# Editing a nanobody against a bacterial EthD domain-containing protein

The nanobody covers a patch of a bacterial EthD domain-containing protein where a helical stretch, rich in small side chains, lies beside a strand and several loops. The helical part and the strand offer a largely nonpolar surface, while the loops add polar and charged groups. Every structure and binding outcome described here comes from computation, with no measurement behind it.

Target sequence: MIVLSVLYPKSAGSRFDYEYYLTKHMPLAAARFSSMTKSTVMRGVSAPDGSAAAYEVITLLEFPSAEALAADMAAHGAEVTGDVANATDIQPVLQISEVVEPQGNSLDL

Starting nanobody: QLQLVESGGGLVQAGGSMRLSCAASRNFRPLLMGWHRQAPGKQRELVAKIALIFTEYADSVKGRFTISRDNTKNTVYLQMNSLKVEDTAVYYCAAKVFKRKEYYWGQGTQVTVSS

The predicted pose of the binder on its target:
Amino acid sequence: MIVLSVLYPKSAGSRFDYEYYLTKHMPLAAARFSSMTKSTVMRGVSAPDGSAAAYEVITLLEFPSAEALAADMAAHGAEVTGDVANATDIQPVLQISEVVEPQGNSLDL
Amino acid sequence: QLQLVESGGGLVQAGGSMRLSCAASRNFRPLLMGWHRQAPGKQRELVAKIALIFTEYADSVKGRFTISRDNTKNTVYLQMNSLKVEDTAVYYCAAKVFKRKEYYWGQGTQVTVSS
Repeated sequence: MIVLSVLYPKSAGSRFDYEYYLTKHMPLAAARFSSMTKSTVMRGVSAPDGSAAAYEVITLLEFPSAEALAADMAAHGAEVTGDVANATDIQPVLQISEVVEPQGNSLDL
Repeated sequence: QLQLVESGGGLVQAGGSMRLSCAASRNFRPLLMGWHRQAPGKQRELVAKIALIFTEYADSVKGRFTISRDNTKNTVYLQMNSLKVEDTAVYYCAAKVFKRKEYYWGQGTQVTVSS
């Protein structure tokens, strides 16, 4: 399983329109990225010590393979990424990751 | 307020090359920037756009034109190679910023390709 992480770093004065992002941007992404199997949007709360969160938002997009992700990005990446400008002035950071499972505990499902 | 300043236009022979530049105001770093063009009597059309690392091109310019961005100079470039007479137009820089529904436009720069 491949995950595209979209990280929105929080900084002084940065702005994020959650209504647009959740009701317009994310539905656009789902309509365009036909291979995407799940999306998760997380709002930053804080660091564990109570100080400011490092990220305003972390979005995880799940794909069945790297090839499926690459095809969707090639076909639709400019449109979907360009739409982020309607939701925020934050420059996102993108990372592709593979899901790996820890071994040797009762949470091994 | 975002301001966009184009430069680099002019007269060029068919088959030649030209690079357009568009500088955005220092305090703005638009996620989405691009180039549109308008030939006489025609509608303004997309030529190329860049969003973060992703680029998109009009079919008529694919393989001949390249859009790029230099974030240290807050500048977007359009490298135009193998120019044709039909590329003759006013080229407009465009950008999208948060909280604005309308695109910001430069004043345009004339590109004239002679045969």

Residues are numbered sequentially along each chain, without an antibody numbering scheme. In the binder's CDR1, Arg29 makes a backbone hydrogen bond to target Gln91, and Leu31 rests on target Val84 and Ala85. In CDR2, Ala51, Leu52 and Phe54 gather around target Thr81. In CDR3, Lys96 meets target Ala85, and Phe98 lies against target Arg15, Asp17 and Asn86 through Asp89. Each mutant is built from and compared with the working design, the best sequence up to that point.

## p.Lys96Gln/p.Phe98Tyr

With p.Lys96Gln/p.Phe98Tyr, the modelled interaction gets much weaker. The binder gives up a positive charge beside target Ala85 and adds a hydroxyl to the ring facing the target's loops. The mutant cannot be placed reliably, so its contacts are unknown and this pair alone cannot show which edit is responsible. The starting sequence remains the working design.

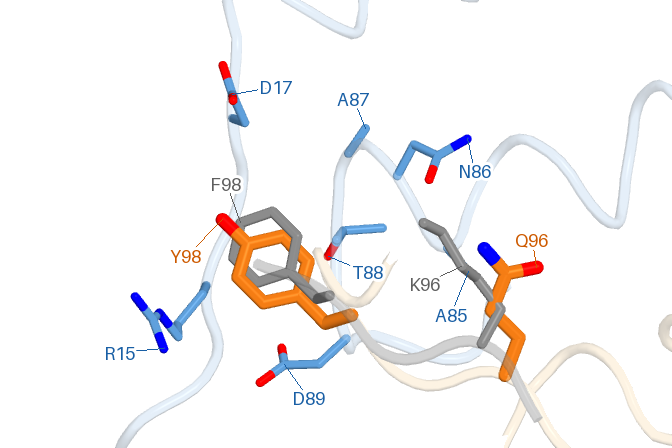
Binder edits p.Lys96Gln/p.Phe98Tyr, with old side chains in gray and new ones in orange, beside target Arg15, Asp17 and Ala85 through Asp89 in blue. In every panel, a dashed line is a polar contact in that particular model; a bond that most other predictions lack is treated as absent in the text.

## p.Ala51Asp

The edit p.Ala51Asp is predicted to weaken binding greatly and is dropped. The methyl group of binder Ala51 sits against target Thr81, whereas the aspartate mutant has no dependable binding position. This spot probably has little room for a larger group, especially a carboxylate that must shed water to fit.

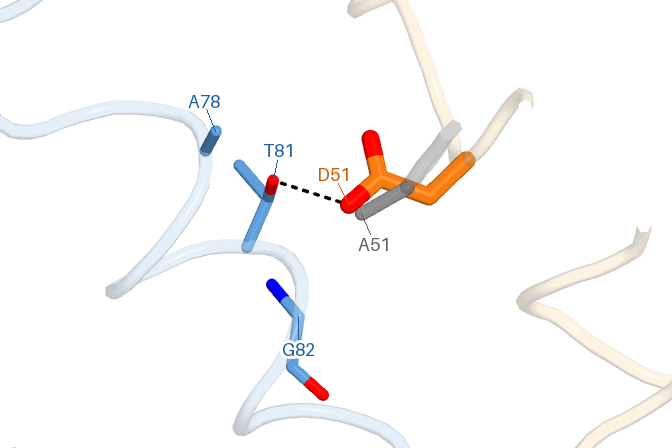
Binder edit p.Ala51Asp beside target Ala78, Thr81 and Gly82.

## p.Phe54Trp/p.Lys101Arg

The modelled interface improves with p.Phe54Trp/p.Lys101Arg, and both edits enter the working design. Binder Trp54 touches the same target residues as phenylalanine: Met73, Gly77, Ala78, Thr81 and Leu94. Binder position 101 makes no consistent contact in either form, and binder Leu31 loses its contact with target Ala85. The broader indole may cover this nonpolar patch more fully, although the two edits are not separated.

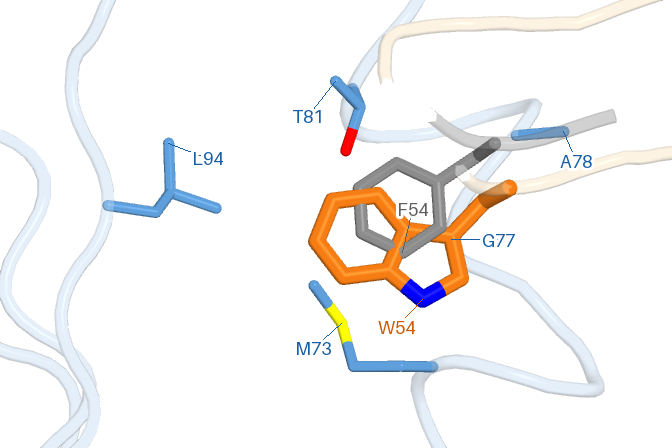
Binder edit p.Phe54Trp among target Met73, Gly77, Ala78, Thr81 and Leu94.

## p.Pro30Ser

The edit p.Pro30Ser is expected to hurt binding, so proline stays. Either residue only grazes target Gln91, and the contacts do not explain the loss. Proline restricts the backbone and may help hold CDR1 in shape between binder Arg29 and Leu31.

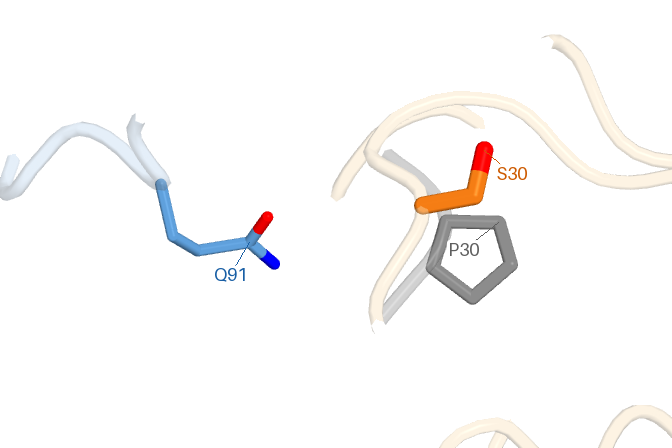
Binder edit p.Pro30Ser next to target Gln91.

## p.Arg29Glu/p.Trp54Tyr

Under p.Arg29Glu/p.Trp54Tyr, the modelled interface deteriorates sharply, and neither edit is kept. One reverses the charge of the binder residue that hydrogen-bonds to target Gln91. The other puts a smaller, hydroxyl-bearing ring on the patch around target Met73 and Leu94. Either could be costly, and no trustworthy complex emerges to show what goes missing.

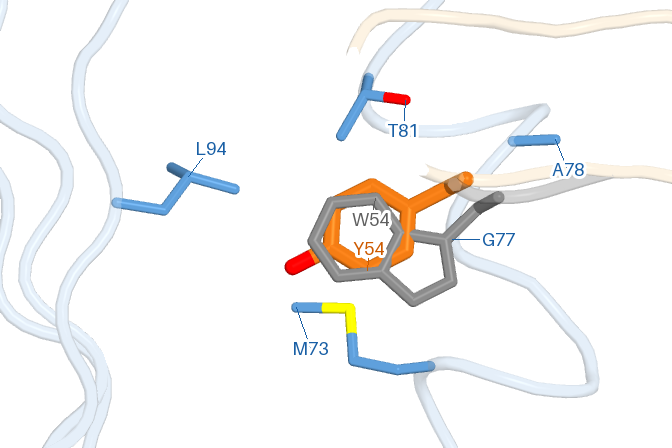
Binder edit p.Trp54Tyr with target Met73, Gly77, Ala78, Thr81 and Leu94.

## p.Glu56Arg

The edit p.Glu56Arg makes the modelled interaction far weaker and is discarded. Binder Glu56 brushes target Ala78 and Glu79, while arginine brushes Ala75 and Ala78. Binder Phe98 even gains a backbone hydrogen bond with target Ala85. These contacts do not account for the loss, and a nearby acidic target residue evidently does not guarantee that a positive charge helps.

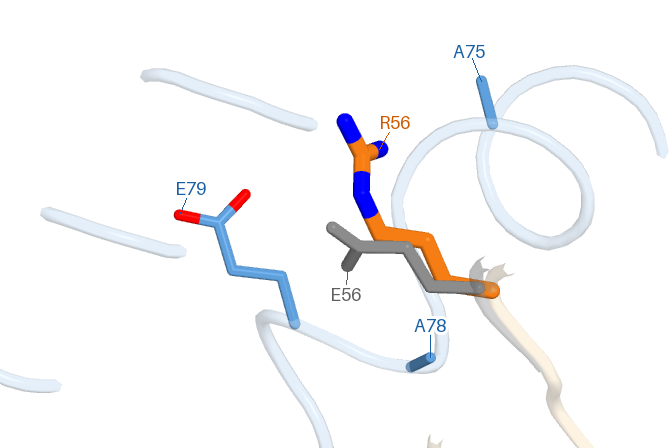
Binder edit p.Glu56Arg near target Ala75, Ala78 and Glu79.

## p.Leu31Pro/p.Arg100Lys

The pair p.Leu31Pro/p.Arg100Lys is expected to hurt binding badly and is not carried forward. Binder Leu31 nestles against target Thr81, Val84 and Pro92, while binder Arg100 has no regular partner on the target. The mutant's placement is uncertain. Proline is the likelier cause, since it both shortens a contacting side chain and constrains the loop, but it is not tested alone.

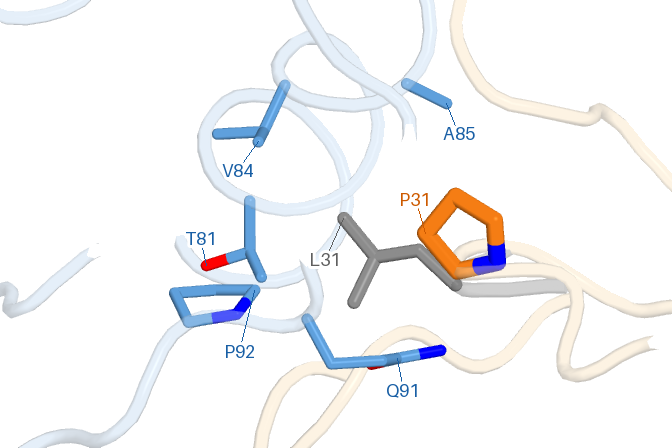
Binder edit p.Leu31Pro, overlaid on the earlier design's pose, with target Thr81, Val84, Ala85, Gln91 and Pro92.

## p.Leu52Met/p.Glu56Asp

With p.Leu52Met/p.Glu56Asp, the modelled interaction gets stronger, and this mutant becomes the working design. Binder Met52 lies on target Thr81 and Leu94 just as leucine does. Binder Asp56 keeps the negative charge and a light touch on target Ala78 but no longer reaches Glu79. Flexible methionine may fit more closely, or the shorter acid may ease repulsion from Glu79, so the credit stays with the pair.

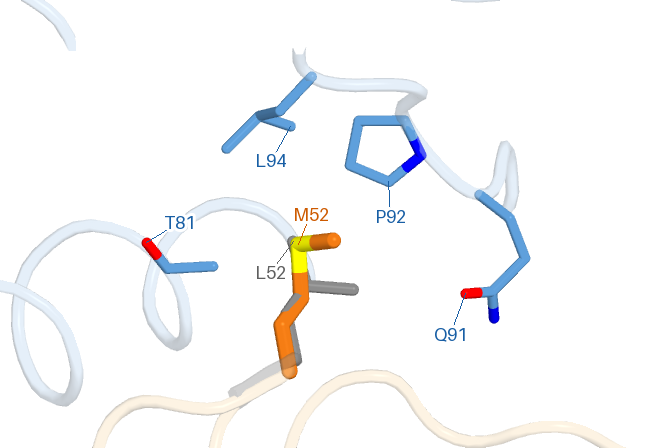
Binder edit p.Leu52Met beside target Thr81, Gln91, Pro92 and Leu94.

## p.Thr55Asn/p.Phe98Thr

The mutant p.Thr55Asn/p.Phe98Thr is predicted to weaken binding severely and is set aside. Binder Thr55 only skims target Ala78, but binder Phe98 spreads across target Arg15, Asp17 and Asn86 through Asp89. No convincing arrangement is found after the edits. Threonine is probably too small to replace the ring, though an effect at position 55 cannot be excluded.

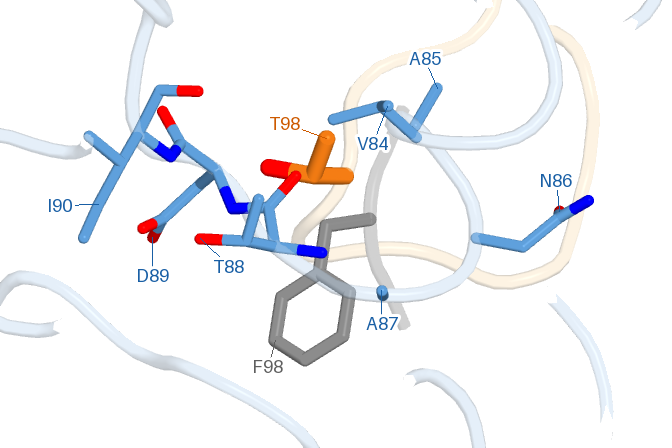
Binder edit p.Phe98Thr, superimposed on the earlier design's pose, with target Val84 through Ile90.

## p.Ala51Leu/p.Trp54Met

The modelled interface deteriorates greatly with p.Ala51Leu/p.Trp54Met, leaving the working design unchanged. Both original binder residues touch target Thr81, and the mutant has no well-defined position on the target. Leucine may crowd a space suited to alanine, while methionine lacks the flat face of tryptophan. Their separate effects are unknown.

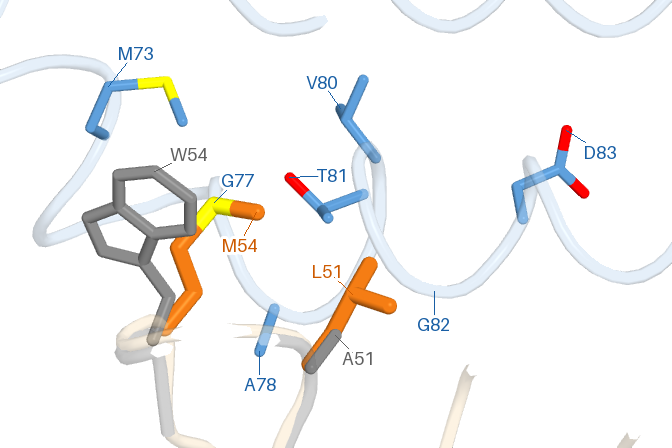
Binder edits p.Ala51Leu/p.Trp54Met, placed on the earlier design's pose, with target Met73, Gly77, Ala78 and Val80 through Asp83.

## p.Leu31Lys/p.Lys99Arg

For p.Leu31Lys/p.Lys99Arg, the modelled interaction gets far weaker, and both edits are dropped. Binder position 99, which hardly reaches target Arg15, stays positive. Binder position 31 acquires a charge where leucine meets target Thr81, Val84 and Pro92. That mismatch is the more plausible cause, but the paired edits and the lack of a reliable complex leave it unproven.

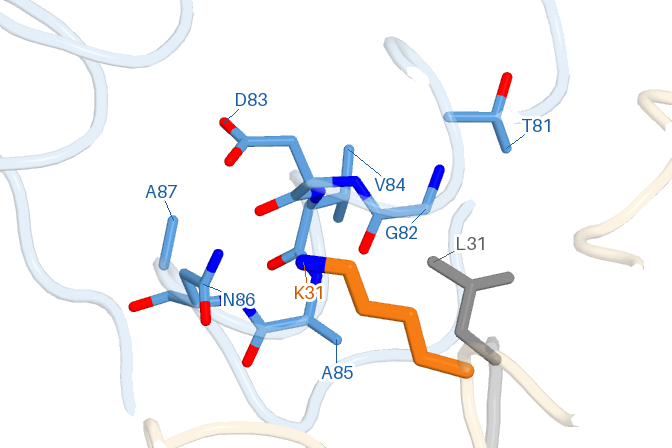
Binder edit p.Leu31Lys, overlaid on the earlier design's pose, with target Thr81 through Ala87.

## p.Phe98Tyr

On its own, p.Phe98Tyr leaves predicted binding essentially unchanged, and the working design keeps phenylalanine. Tyrosine preserves the ring's contacts with target Arg15, Asp17 and Asn86 through Asp89, and a backbone-to-backbone hydrogen bond forms with target Ala85. This tolerance points toward p.Lys96Gln as the problem in the first mutant, although the surrounding sequence now differs.

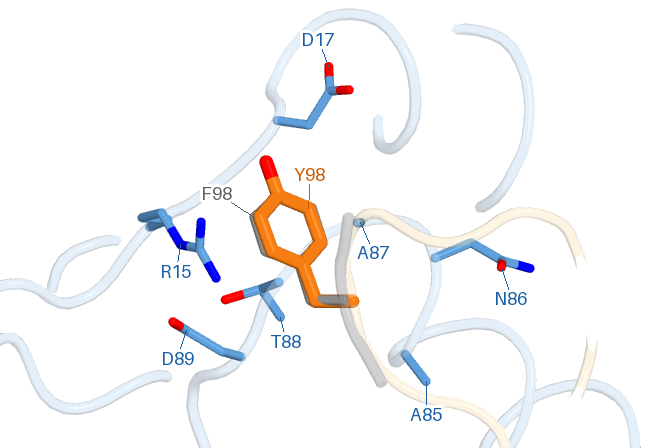
Binder edit p.Phe98Tyr against target Arg15, Asp17 and Ala85 through Asp89.

## p.Met52Val

The edit p.Met52Val is expected to hurt binding a great deal, so methionine is retained. Valine still touches target Thr81 and Leu94, and the contact partners alone do not explain the result. Since leucine and methionine both serve here, the shorter, beta-branched valine may fill the space poorly or strain the CDR2 backbone.

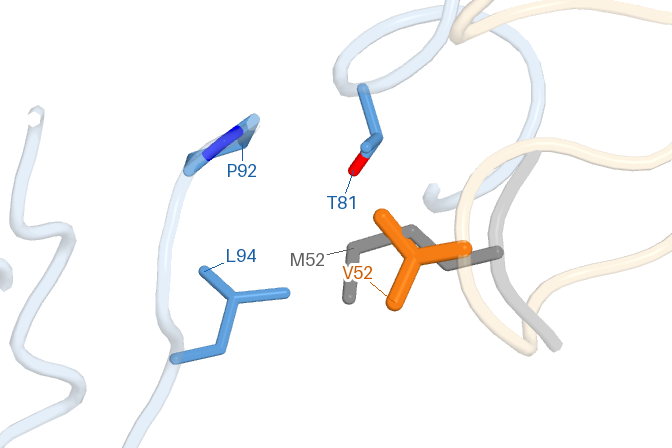
Binder edit p.Met52Val with target Thr81, Pro92 and Leu94.

## p.Phe28Tyr/p.Trp54Phe

The pair p.Phe28Tyr/p.Trp54Phe is predicted to weaken binding and is not adopted. Binder position 28 has no lasting target contact before or after, and Phe54 keeps the partners of tryptophan. The loss comes despite binder Met52 reaching target Pro92 and binder Phe98 gaining a backbone hydrogen bond with target Ala85. It fits a preference for the larger ring at 54, again with a second edit present.

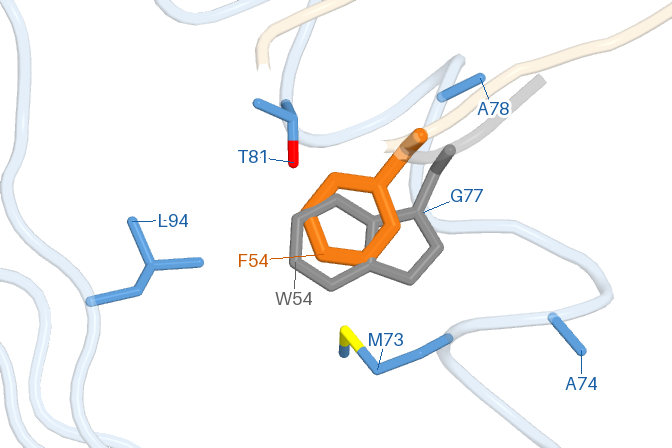
Binder edit p.Trp54Phe among target Met73, Ala74, Gly77, Ala78, Thr81 and Leu94.

## p.Leu31Tyr

With p.Leu31Tyr, the modelled interface deteriorates drastically, and leucine stays. Leucine fits against target Thr81, Val84 and Pro92, whereas the tyrosine mutant cannot be positioned with any certainty. This single edit shows that binder position 31 is sensitive, probably because the site suits a moderate aliphatic group better than a long, rigid ring with a polar tip.

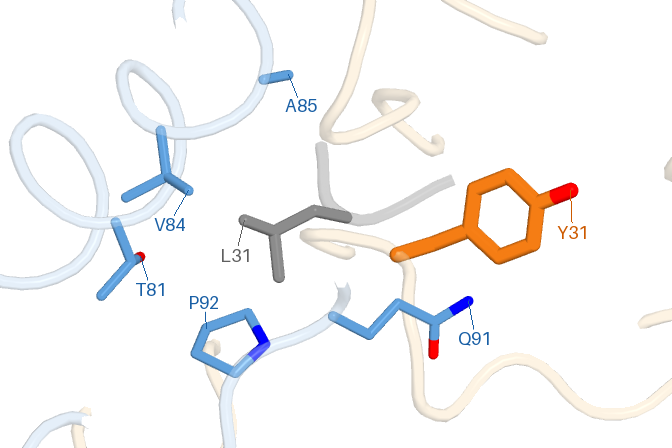
Binder edit p.Leu31Tyr near target Thr81, Val84, Ala85, Gln91 and Pro92.

## p.Met52Leu/p.Phe98Asp

The modelled interaction gets much weaker with p.Met52Leu/p.Phe98Asp, and the mutant is discarded. Its contacts cannot be read because its placement is unreliable. Leucine at binder position 52 sits on target Thr81 and Leu94 in earlier working designs, making aspartate the stronger suspect. It removes the ring and brings a negative charge toward target Asp17 and Asp89.

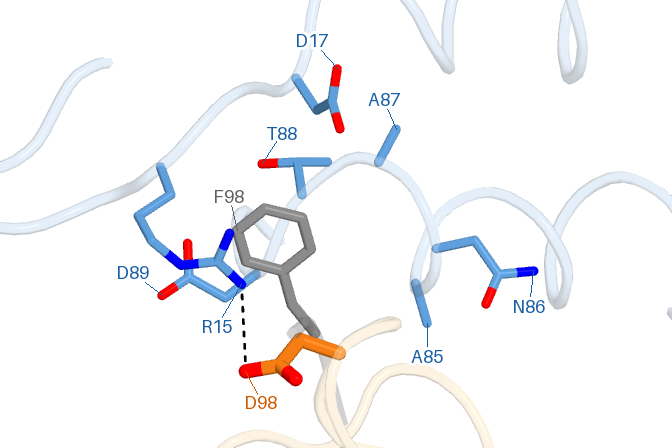
Binder edit p.Phe98Asp beside target Arg15, Asp17 and Ala85 through Asp89.

## p.Lys99Pro

The edit p.Lys99Pro is predicted to strengthen binding and joins the working design. Like lysine, proline only grazes target Arg15, and the gains appear elsewhere. Binder Arg101 now forms a salt bridge with target Asp17 and leans on Tyr20, while binder Lys49 meets target Ala78. Proline may set CDR3 in a shape that presents Arg101 to the target. Removing a positive charge near target Arg15 could also contribute.

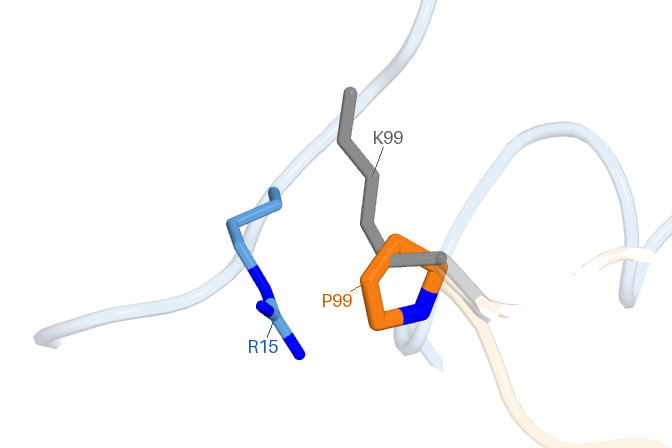
Binder edit p.Lys99Pro next to target Arg15.

## p.Leu32Ile/p.Arg101Tyr

The pair p.Leu32Ile/p.Arg101Tyr is expected to hurt binding severely and is not kept. Binder Leu32 rests on target Gly82. Binder Arg101 pairs with target Asp17, lies against Tyr20 and Asn86, and hydrogen-bonds to the Asn86 backbone. The mutant yields no credible complex. Tyrosine cannot supply the salt bridge, and isoleucine may fit differently over the glycine, so either edit could contribute.

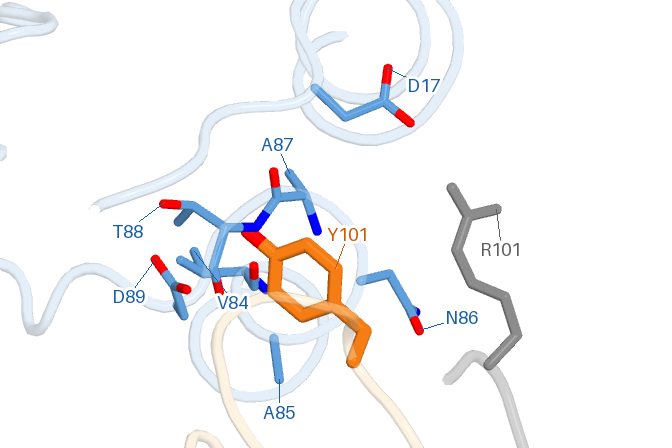
Binder edit p.Arg101Tyr, superimposed on the earlier design's pose, with target Asp17 and Val84 through Asp89.

## The combined design: p.Leu52Met/p.Phe54Trp/p.Glu56Asp/p.Lys99Pro/p.Lys101Arg

The best design overall is the working design reached with p.Lys99Pro. Its modelled interaction is far stronger than that of the starting nanobody, and its interface is predicted with confidence.

Final nanobody: QLQLVESGGGLVQAGGSMRLSCAASRNFRPLLMGWHRQAPGKQRELVAKIAMIWTDYADSVKGRFTISRDNTKNTVYLQMNSLKVEDTAVYYCAAKVFPRREYYWGQGTQVTVSS

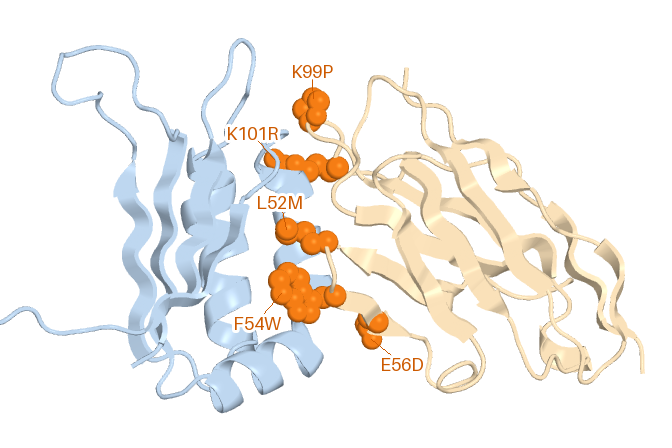
The whole final complex, with the target in pale blue, the binder in pale orange and the side chains that differ from the start as orange spheres.

## What this target wants from a binder

The predictions favor closely sized nonpolar side chains around target Thr81. On the binder, that means leucine at 31, a small alanine at 51, methionine or leucine at 52, and a broad aromatic ring at 54, probably best tryptophan. Binder Leu32 and Lys49 extend the contact along the helical surface, and Arg29 supplies a backbone hydrogen bond to target Gln91.

Toward the target's loops, they favor phenylalanine or tyrosine at binder position 98 and an arginine at 101 that can reach target Asp17. Binder residues that scarcely touch the target matter too: proline is preferred at 30 and 99, possibly for loop shape, and an acidic residue is preferred to arginine at 56.

Single edits argue against serine at 30, tyrosine at 31, aspartate at 51, valine at 52 and arginine at 56. With less certainty, because the evidence comes from pairs, the predictions also disfavor proline or lysine at 31, extra bulk at 51, glutamine at 96, loss of the ring at 54 or 98, and replacing Arg101 once it engages the target.